Reading a Run of Changes to a Binder for a YbjN Domain-Containing Protein

The target is a YbjN domain-containing protein from Sphingomonadales, and the binder is a 69-residue minibinder.

Target sequence: MMALGLAVALPVPLAAQDHGPSQSARQVASLTLPELLSFLESAGYRVLAAVEETRTLRVQGGEDPAFFVKLEQCDRGPDNRCTAIMMLRPDTELSGLSDAILLDANRGFSGIKVVTLGPQKTIVYRRYLRLGGGVSPAYLQRQLVTFELQYKHVAQHLRDRVAGN

Starting binder sequence: MEEIITINLDAETIRKLKKMLKEAEKLKKENKNNPEAYKKLKKISEFLKDILALHEFDKEEEEEEDEED

Structure prediction before any mutation:
């Protein structure tokens, strides 16, 4: 059993030669669900659940609330490879916000989108990332951290607006 | 980790998850004076709400794609 882990997209330097220097040329241009799972675990996230039909993983970093990472654009070529990911987190304690508040939030936070679901207009934060052209594993990990920071900021902004600020 | 919970969100499973959420919320309310039970039931309720929200998100996303062009 290989104890060094099989990192997602297994760029040669990290998975096969973990003790060698990292190269900036290592690129992730697409992922399968097992590769995404391996990457998330190597990045320090716990993978709590999988919805395989929609290629979505529920993950948790540390003590933070869980969120979803979903593979997108999966019709490109064989082996269920996908060229985009979407990070998303429902905020089930916020609902029914006015269109004006939502527009203001979406204008003020360009790296994340606030959408609503269903008749209660439940808030969902999402961030879409294209992998096409290639991204480094470090860049990809940074995008996950950025998402976690960003949705907390947007969530606070929305709560401030509801309180009349 | 060798085992990850794999969820298939067919119509029967969705009905069961909604029923479980109603029961979890009922039990949470009945146990508001039992902090340990309340905490566990709150976590269960949050998980169920998250999964049901994901299902709604996926359903709305599919409908938008089918209507495009």
């Amino acid at each position: 059993m290989m104890a060094l882990g099989l990192a997602v997209a297994l760029p040669v330097p990290l998975a096969a030669q973990d003790h060698g220097p990292s190269q900036s040329a290592r690129q992730v241009a697409s992922l399968t669900l097992p590769e995404l799972l391996s990457f998330l675990e190597s990045a320090g996230y716990r993978v709590l659940a999988a919805v395989e039909e929609t290629r979505t993983l529920r993950v948790q970093g540390g003590e933070d609330p869980a969120f979803f990472v979903k593979l997108e654009q999966c019709d490109r070529g064989p082996d269920n490879r996908c060229t985009a990911i979407m990070m998303l987190r429902p905020d089930t304690e916020l609902s029914g916000l006015s269109d004006a508040i939502l527009l203001d939030a979406n204008r003020g936070f360009s790296g994340i989108k606030v959408v609503t679901l269903g008749p209660q207009k439940t808030i969902v934060y999402r961030r879409y990332l294209r992998l096409g052209g290639g991204v480094s594993p470090a860049y990809l990990q940074r995008q996950l951290v950025t998402f976690e920071l960003q949705y907390k900021h947007v969530a606070q902004h929305l709560r401030d607006r509801v309180a009349g600020n | 980790m060798e085992e990850i919970i794999t969820i298939n969100l067919d119509a029967e499973t969705i009905r069961k998850l909604k029923k479980m959420l109603k029961e979890a919320e009922k039990l949470k309310k009945e146990n508001k004076n039992n902090p340990e039970a309340y905490k566990k039931l709150k976590k269960i309720s949050e998980f169920l709400k998250d999964i049901l929200a994901l299902h709604e998100f996926d359903k709305e996303e599919e409908e938008e794609e089918d209507e495009e062009d």

All structures and binding outcomes described here are computed predictions; none has been measured in an experiment.

The first step makes the change E61V in the starting binder, which serves as the first parent. E61 sits in the loop after the binder's second helix, where its negative charge lies close to a like charge, the target's E72. Binding to the target under E61V is predicted to be preserved, at about the parent's level, so the parent stays as it is. V61 removes the like-charge pairing but finds no lasting contact of its own. Probably the repulsion cost little, and a small apolar side chain puts nothing in its place.

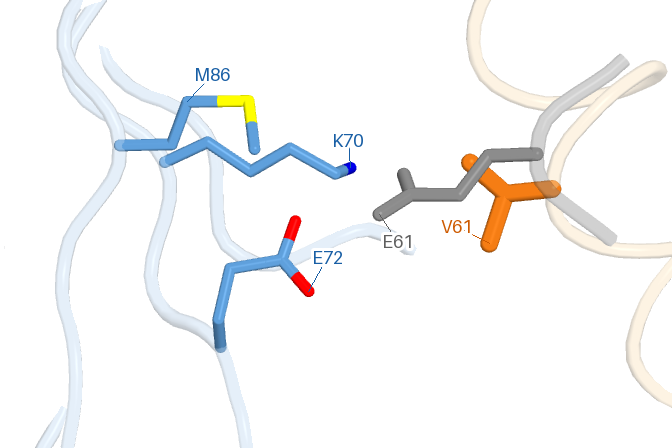
Close-up of E61V, with the old side chain in gray, the new one in orange and the target's K70, E72 and M86 in blue. Throughout, dashed lines are the polar contacts of just the one model drawn; only those that persist from model to model count as bonds in the text.

The next step tries I51K. I51 is on helix 2 of the binder, with its apolar side chain against the target's F68. The binder is altered by I51K, and its predicted grip on the target is thereby greatly loosened. The parent is kept. The model no longer settles on a trustworthy placement for the binder, so there are no new contacts to read. A likely reason is that lysine brings a positive charge to a spot where isoleucine offered a greasy surface to an aromatic ring.

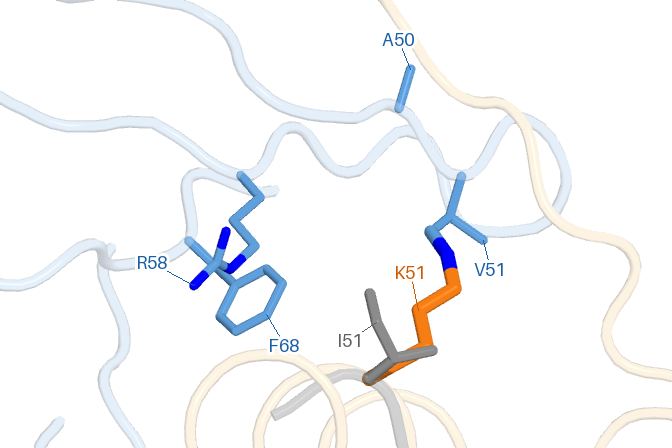
Close-up of I51K, with the target's A50, V51, R58 and F68.

Now F47D. F47 lies near the start of the contacting stretch of helix 2 and rests on the target's R58. Should F47D be made, recognition of the target is predicted to continue essentially unaltered, and the parent stays. D47 forms a salt bridge with R58, and the binder's F57 picks up contact with the target's K70, while the binder's I51 loses its contact with F68. Perhaps the new charge pairing makes up for the lost apolar contact.

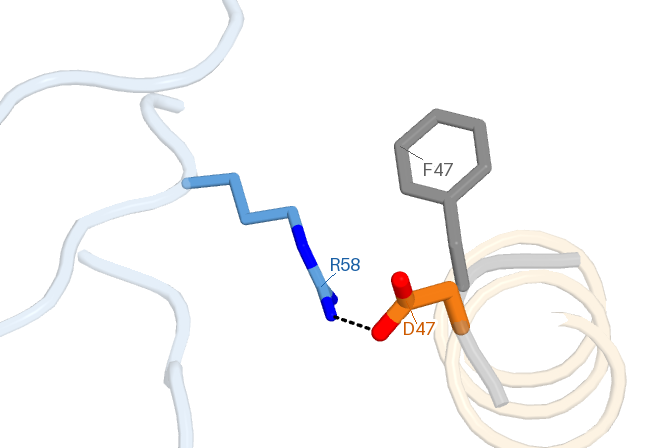
Close-up of F47D, with the target's R58.

The following step is L54E. L54, in the middle of the binding face of helix 2, nestles against T56 and F68 of the target. Modelled binding decreases sharply with L54E, and the change is not carried forward. The prediction gives no dependable pose, so the fate of E54 cannot be described. The plausible problem is polarity: glutamate carries a charge into a place where leucine met an aromatic ring.

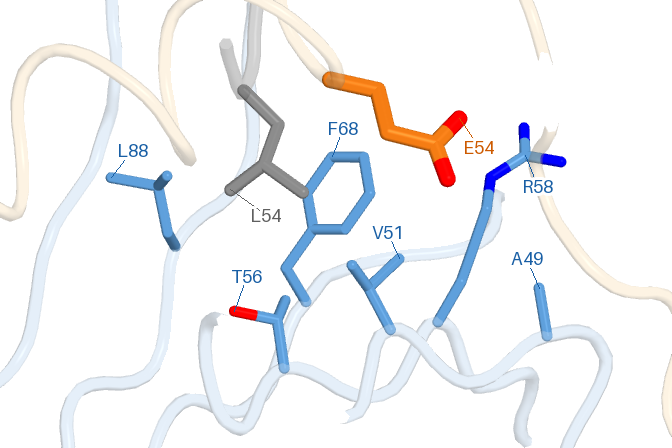
Close-up of L54E, with the target's A49, V51, T56, R58, F68 and L88.

The same position is changed again, this time as L54F, so leucine's contacts with T56 and F68 are once more at stake. Given L54F, the variant is expected to fall plainly short of the parent in binding the target, and the parent remains. Yet F54 touches more of the target than L54 did: V51, T54, T56, F68, K70 and L88. More contact is not always better contact. The larger ring may simply be too big to fit here without strain.

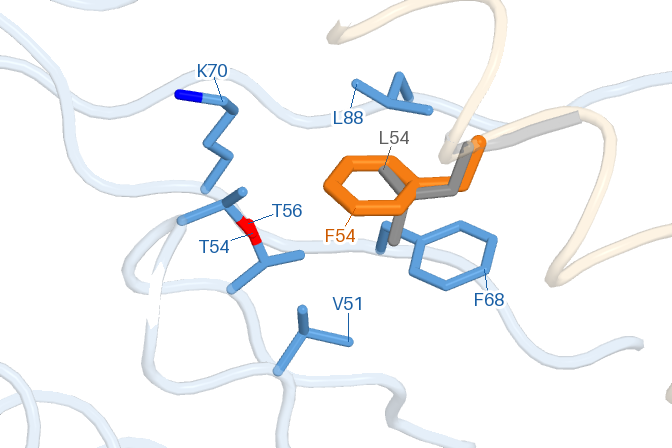
Close-up of L54F, with the target's V51, T54, T56, F68, K70 and L88.

F47Y returns to the helix 2 position where phenylalanine lies against the target's R58. Binding to the target under F47Y is predicted to be impaired, by a plain margin, and the parent is retained. Y47 still lies against R58, so the listed contacts do not explain the loss. Tyrosine differs from phenylalanine only by a hydroxyl group, but why that should matter here, when aspartate was tolerated, remains open.

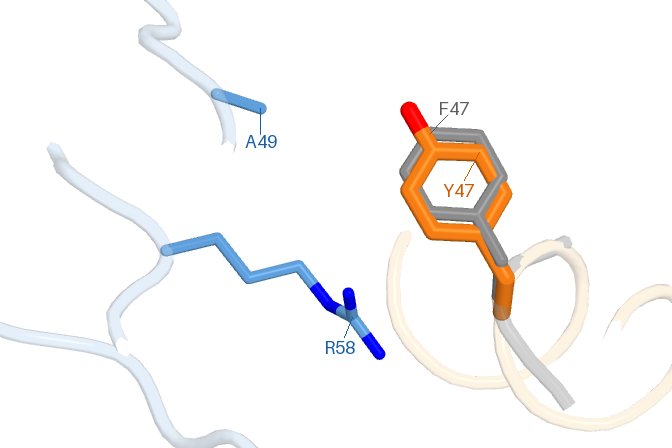
Close-up of F47Y, with the target's A49 and R58.

Next comes L54A, a third change at the position that meets T56 and F68. The binder is altered by L54A, and its modelled grip on the target is thereby loosened by a large margin. The parent stands. Again no pose emerges that can be relied on. Alanine is apolar, like leucine, but much smaller, so the likely loss is of bulk. Taken with the glutamate and phenylalanine variants, this suggests a site that wants an apolar side chain of about leucine's size.

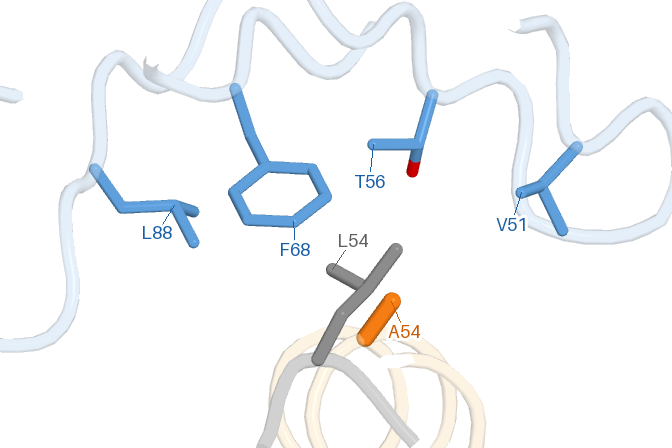
Close-up of L54A, with the target's V51, T56, F68 and L88.

A53E changes the neighbor of L54 on helix 2. A53 is a small residue set against the target's P90. Should A53E be made, recognition of the target is predicted to deteriorate severely, and the change is dropped. The binder's placement becomes too uncertain to interpret. Glutamate is both larger than alanine and charged, and either property could upset a close approach to proline; this one variant cannot separate them.

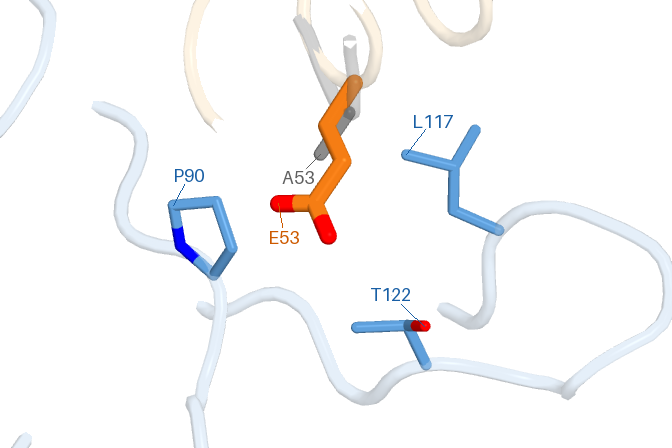
Close-up of A53E, with the target's P90, L117 and T122.

The step after that goes back to the loop with E61Y. In the parent, E61 still has its like charge close to the target's E72. Predicted binding increases plainly with E61Y, and the change is carried forward: the parent is now the starting binder with E61Y. Y61 lies against the target's V115 and L117, and its side chain hydrogen-bonds to the backbone of T116. The binder's E60 gives up its contact with L117. Valine at 61 also removed the charge but reached nothing, so the benefit probably comes from tyrosine's larger, aromatic side chain and its polar hydroxyl.

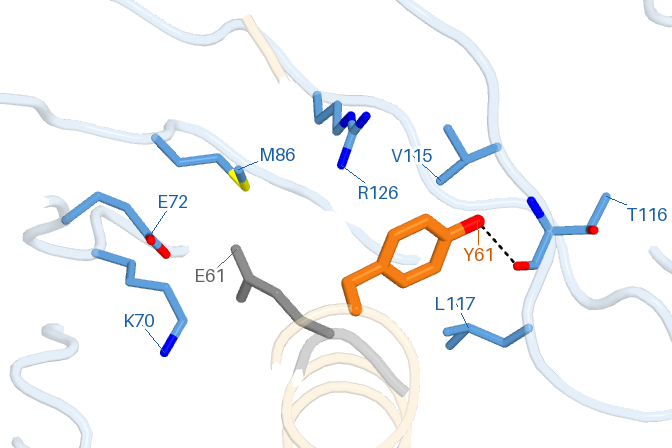
Close-up of E61Y, with the target's K70, E72, M86, V115, T116, L117 and R126.

T6R is made on that new parent. T6 belongs to the loop near the binder's N-terminus and touches the target's E52. Given T6R, the variant is expected to surpass the parent in binding the target, again by a plain margin. The parent now carries both E61Y and T6R. R6 forms a salt bridge with E52, so a positive charge meets a negative one where threonine could offer only neutral contact. That attraction is the likely source of the gain.

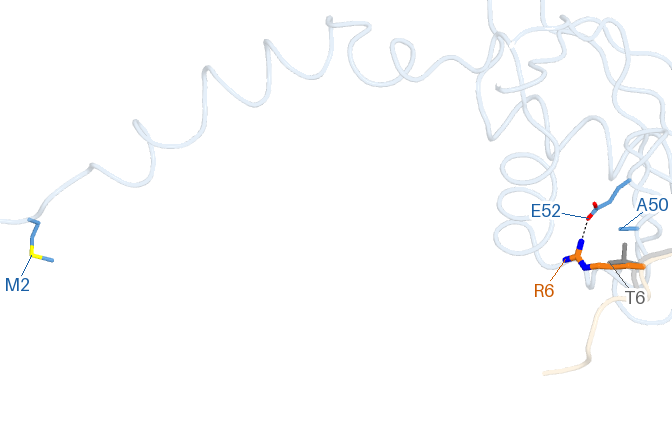
Close-up of T6R, with the target's M2, A50 and E52.

D50W follows, on helix 2. D50 forms a salt bridge with the target's R58 and also rests against F68. Binding to the target under D50W is predicted to be impaired, and heavily so; the parent is unchanged. No reliable arrangement of the two proteins comes out of the prediction. Tryptophan cannot replace the negative charge that pairs with R58, and it is far bulkier than aspartate; the loss of charge is one likely cause.

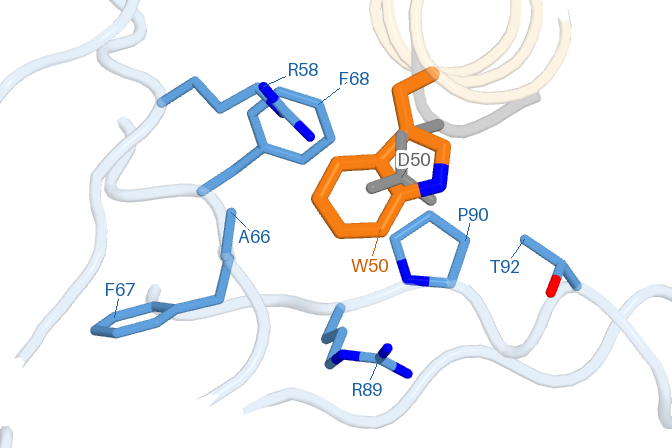
Close-up of D50W, with the target's R58, A66, F67, F68, R89, P90 and T92.

The next change is E62Y, in the loop just beyond Y61. E62 has no lasting contact with the target. The binder is altered by E62Y, but its predicted grip on the target is thereby kept about as it was, and the parent stays. Y62 hydrogen-bonds to the target's E72. Elsewhere, the binder's E2 gains a salt bridge with R46, and its E56 and E60 gain contact with L117, while Y61 loses V115. The gains may be offset by that weaker hold of Y61.

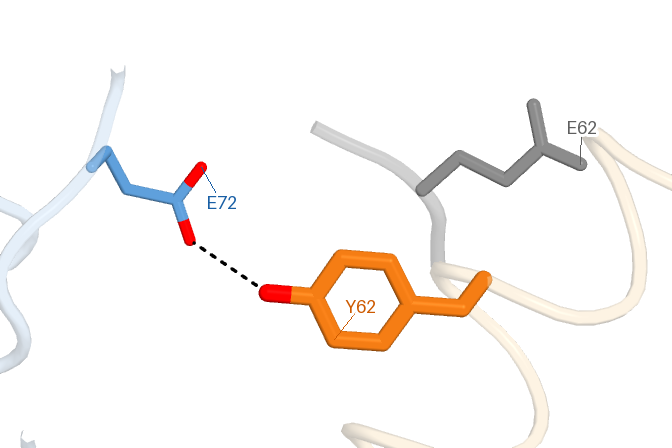
Close-up of E62Y, with the target's E72.

E65K reverses a charge farther along the same tail. E65 only grazes the target's Q73. Should E65K be made, recognition of the target is predicted to continue at about the same level, and the parent is kept. K65 makes only a marginal approach to the target's E72. Around it, E60 gains L117, and Y61 trades V115 for E72 and M86. A lysine near a glutamate could attract it, but contact this slight probably counts for little.

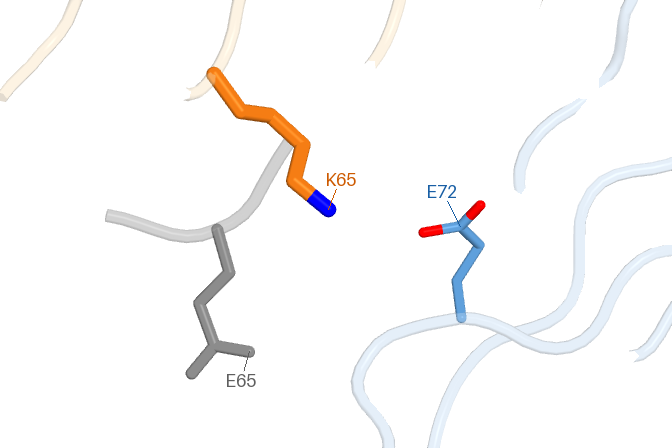
Close-up of E65K, with the old binder laid onto the new pose and the target's E72 shown.

E3N moves to the N-terminal loop. E3 has no more than a glancing contact with the target's L48. The modelled effect of E3N on binding is close to none, so the parent does not change. N3 stays in the same glancing contact, while the neighboring I4 loses its touch on L37. Swapping a charged side chain for a neutral polar one probably matters little where the residue hardly engages the target.

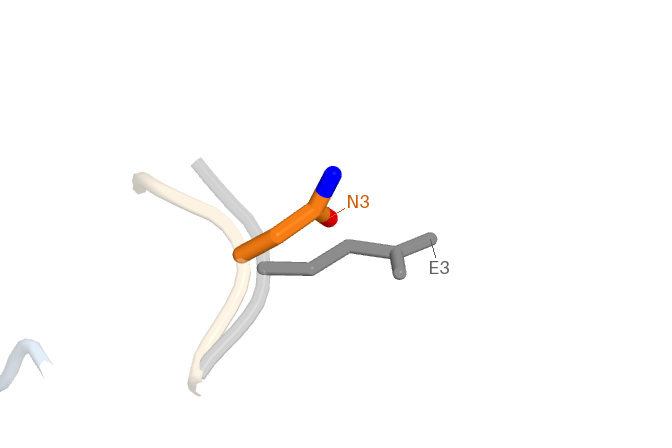
Close-up of E3N, where no target residue is close enough to be drawn.

E60R is tried at the end of helix 2, where the side chain of E60 hydrogen-bonds to the backbone of the target's G118. Given E60R, the variant is expected to fall plainly short of the parent in binding the target, and the parent holds. R60 hydrogen-bonds instead to the backbone of T116 and lies against L117. Y61 loses V115, and the binder's E46 comes near a like charge, the target's E93. The disturbance to its neighbor Y61 may outweigh what arginine gains.

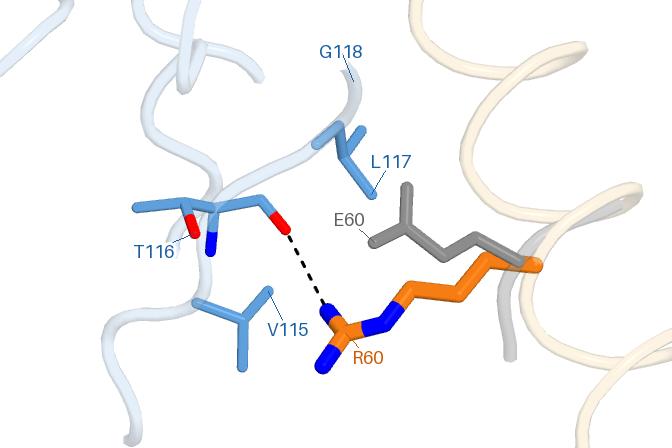
Close-up of E60R, with the target's V115, T116, L117 and G118.

E64I alters another loop residue, one whose side chain forms a salt bridge with the target's R126. Binding to the target under E64I is predicted to be preserved, at roughly the parent's level, and the parent stays in place. I64 finds no lasting contact, though E60 gains L117. The salt bridge is lost without a clear penalty, so it probably contributes little in this part of the loop.

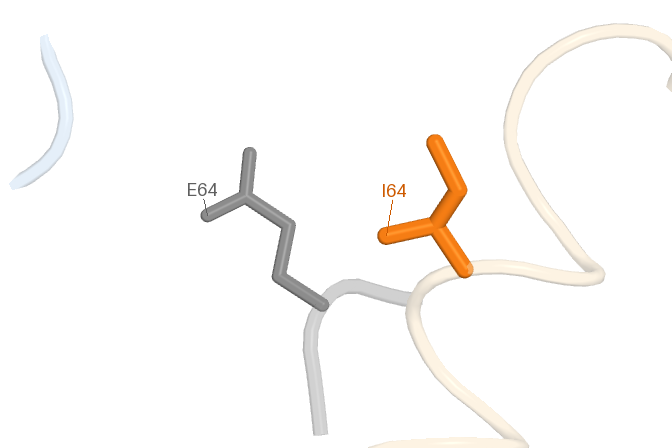
Close-up of E64I, with the old binder laid onto the new pose and no target residue close enough to be drawn.

D50I revisits the aspartate that pairs with R58 and touches F68. The binder is altered by D50I, and its computed grip on the target is thereby loosened by a large margin; the parent is kept. As with tryptophan, no trustworthy pose results. Isoleucine is much less bulky than tryptophan but equally uncharged, which makes the lost partner for R58 the likelier shared cause.

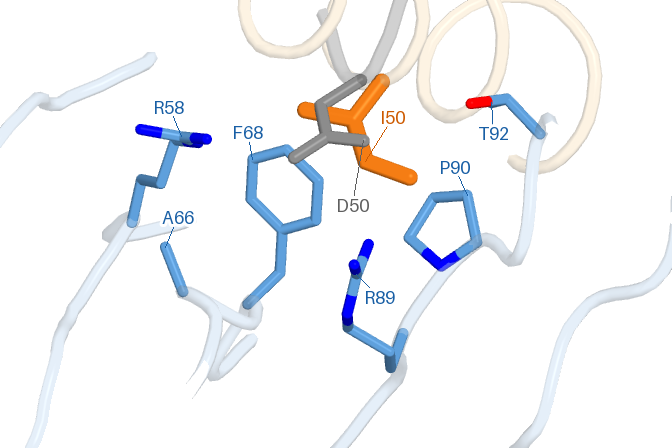
Close-up of D50I, laid onto the earlier design's pose, with the target's R58, A66, F68, R89, P90 and T92.

With every step told, the overall best is the starting binder with two changes, E61Y and T6R, and it is predicted to bind better than the start.

Final binder sequence: MEEIIRINLDAETIRKLKKMLKEAEKLKKENKNNPEAYKKLKKISEFLKDILALHEFDKEYEEEEDEED

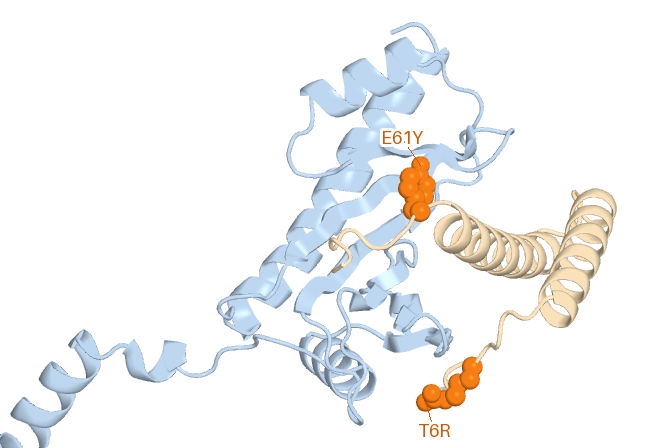
The whole final complex, with the target in pale blue, the binder in pale orange and the side chains that differ from the start as orange spheres.

What does this target want from a binder? The predictions favor a helix that presents a precise mix of side chains. Position 54 should be leucine: a charge, a smaller side chain and a larger ring all lose there. Position 50 should keep its aspartate opposite R58, since both uncharged replacements fail. Position 51 favors an apolar residue against F68 and position 53 a small one against P90, though each rests on a single variant. Position 47 accepts phenylalanine or aspartate beside R58, but not tyrosine, for reasons that stay unclear. At position 60, glutamate is preferred to arginine.

Around the helix, the predictions favor arginine at 6 to meet E52, and tyrosine at 61 to reach V115, T116 and L117. Positions 3, 62, 64 and 65 tolerate the changes tried, so they look like poor places to seek large gains. I4, I5, I7, F57 and D58 also contact the target, but they were never changed, so their importance is untested. Above all, avoid putting charge where the helix meets F68, removing the charge that faces R58, or counting contacts as though each one must help.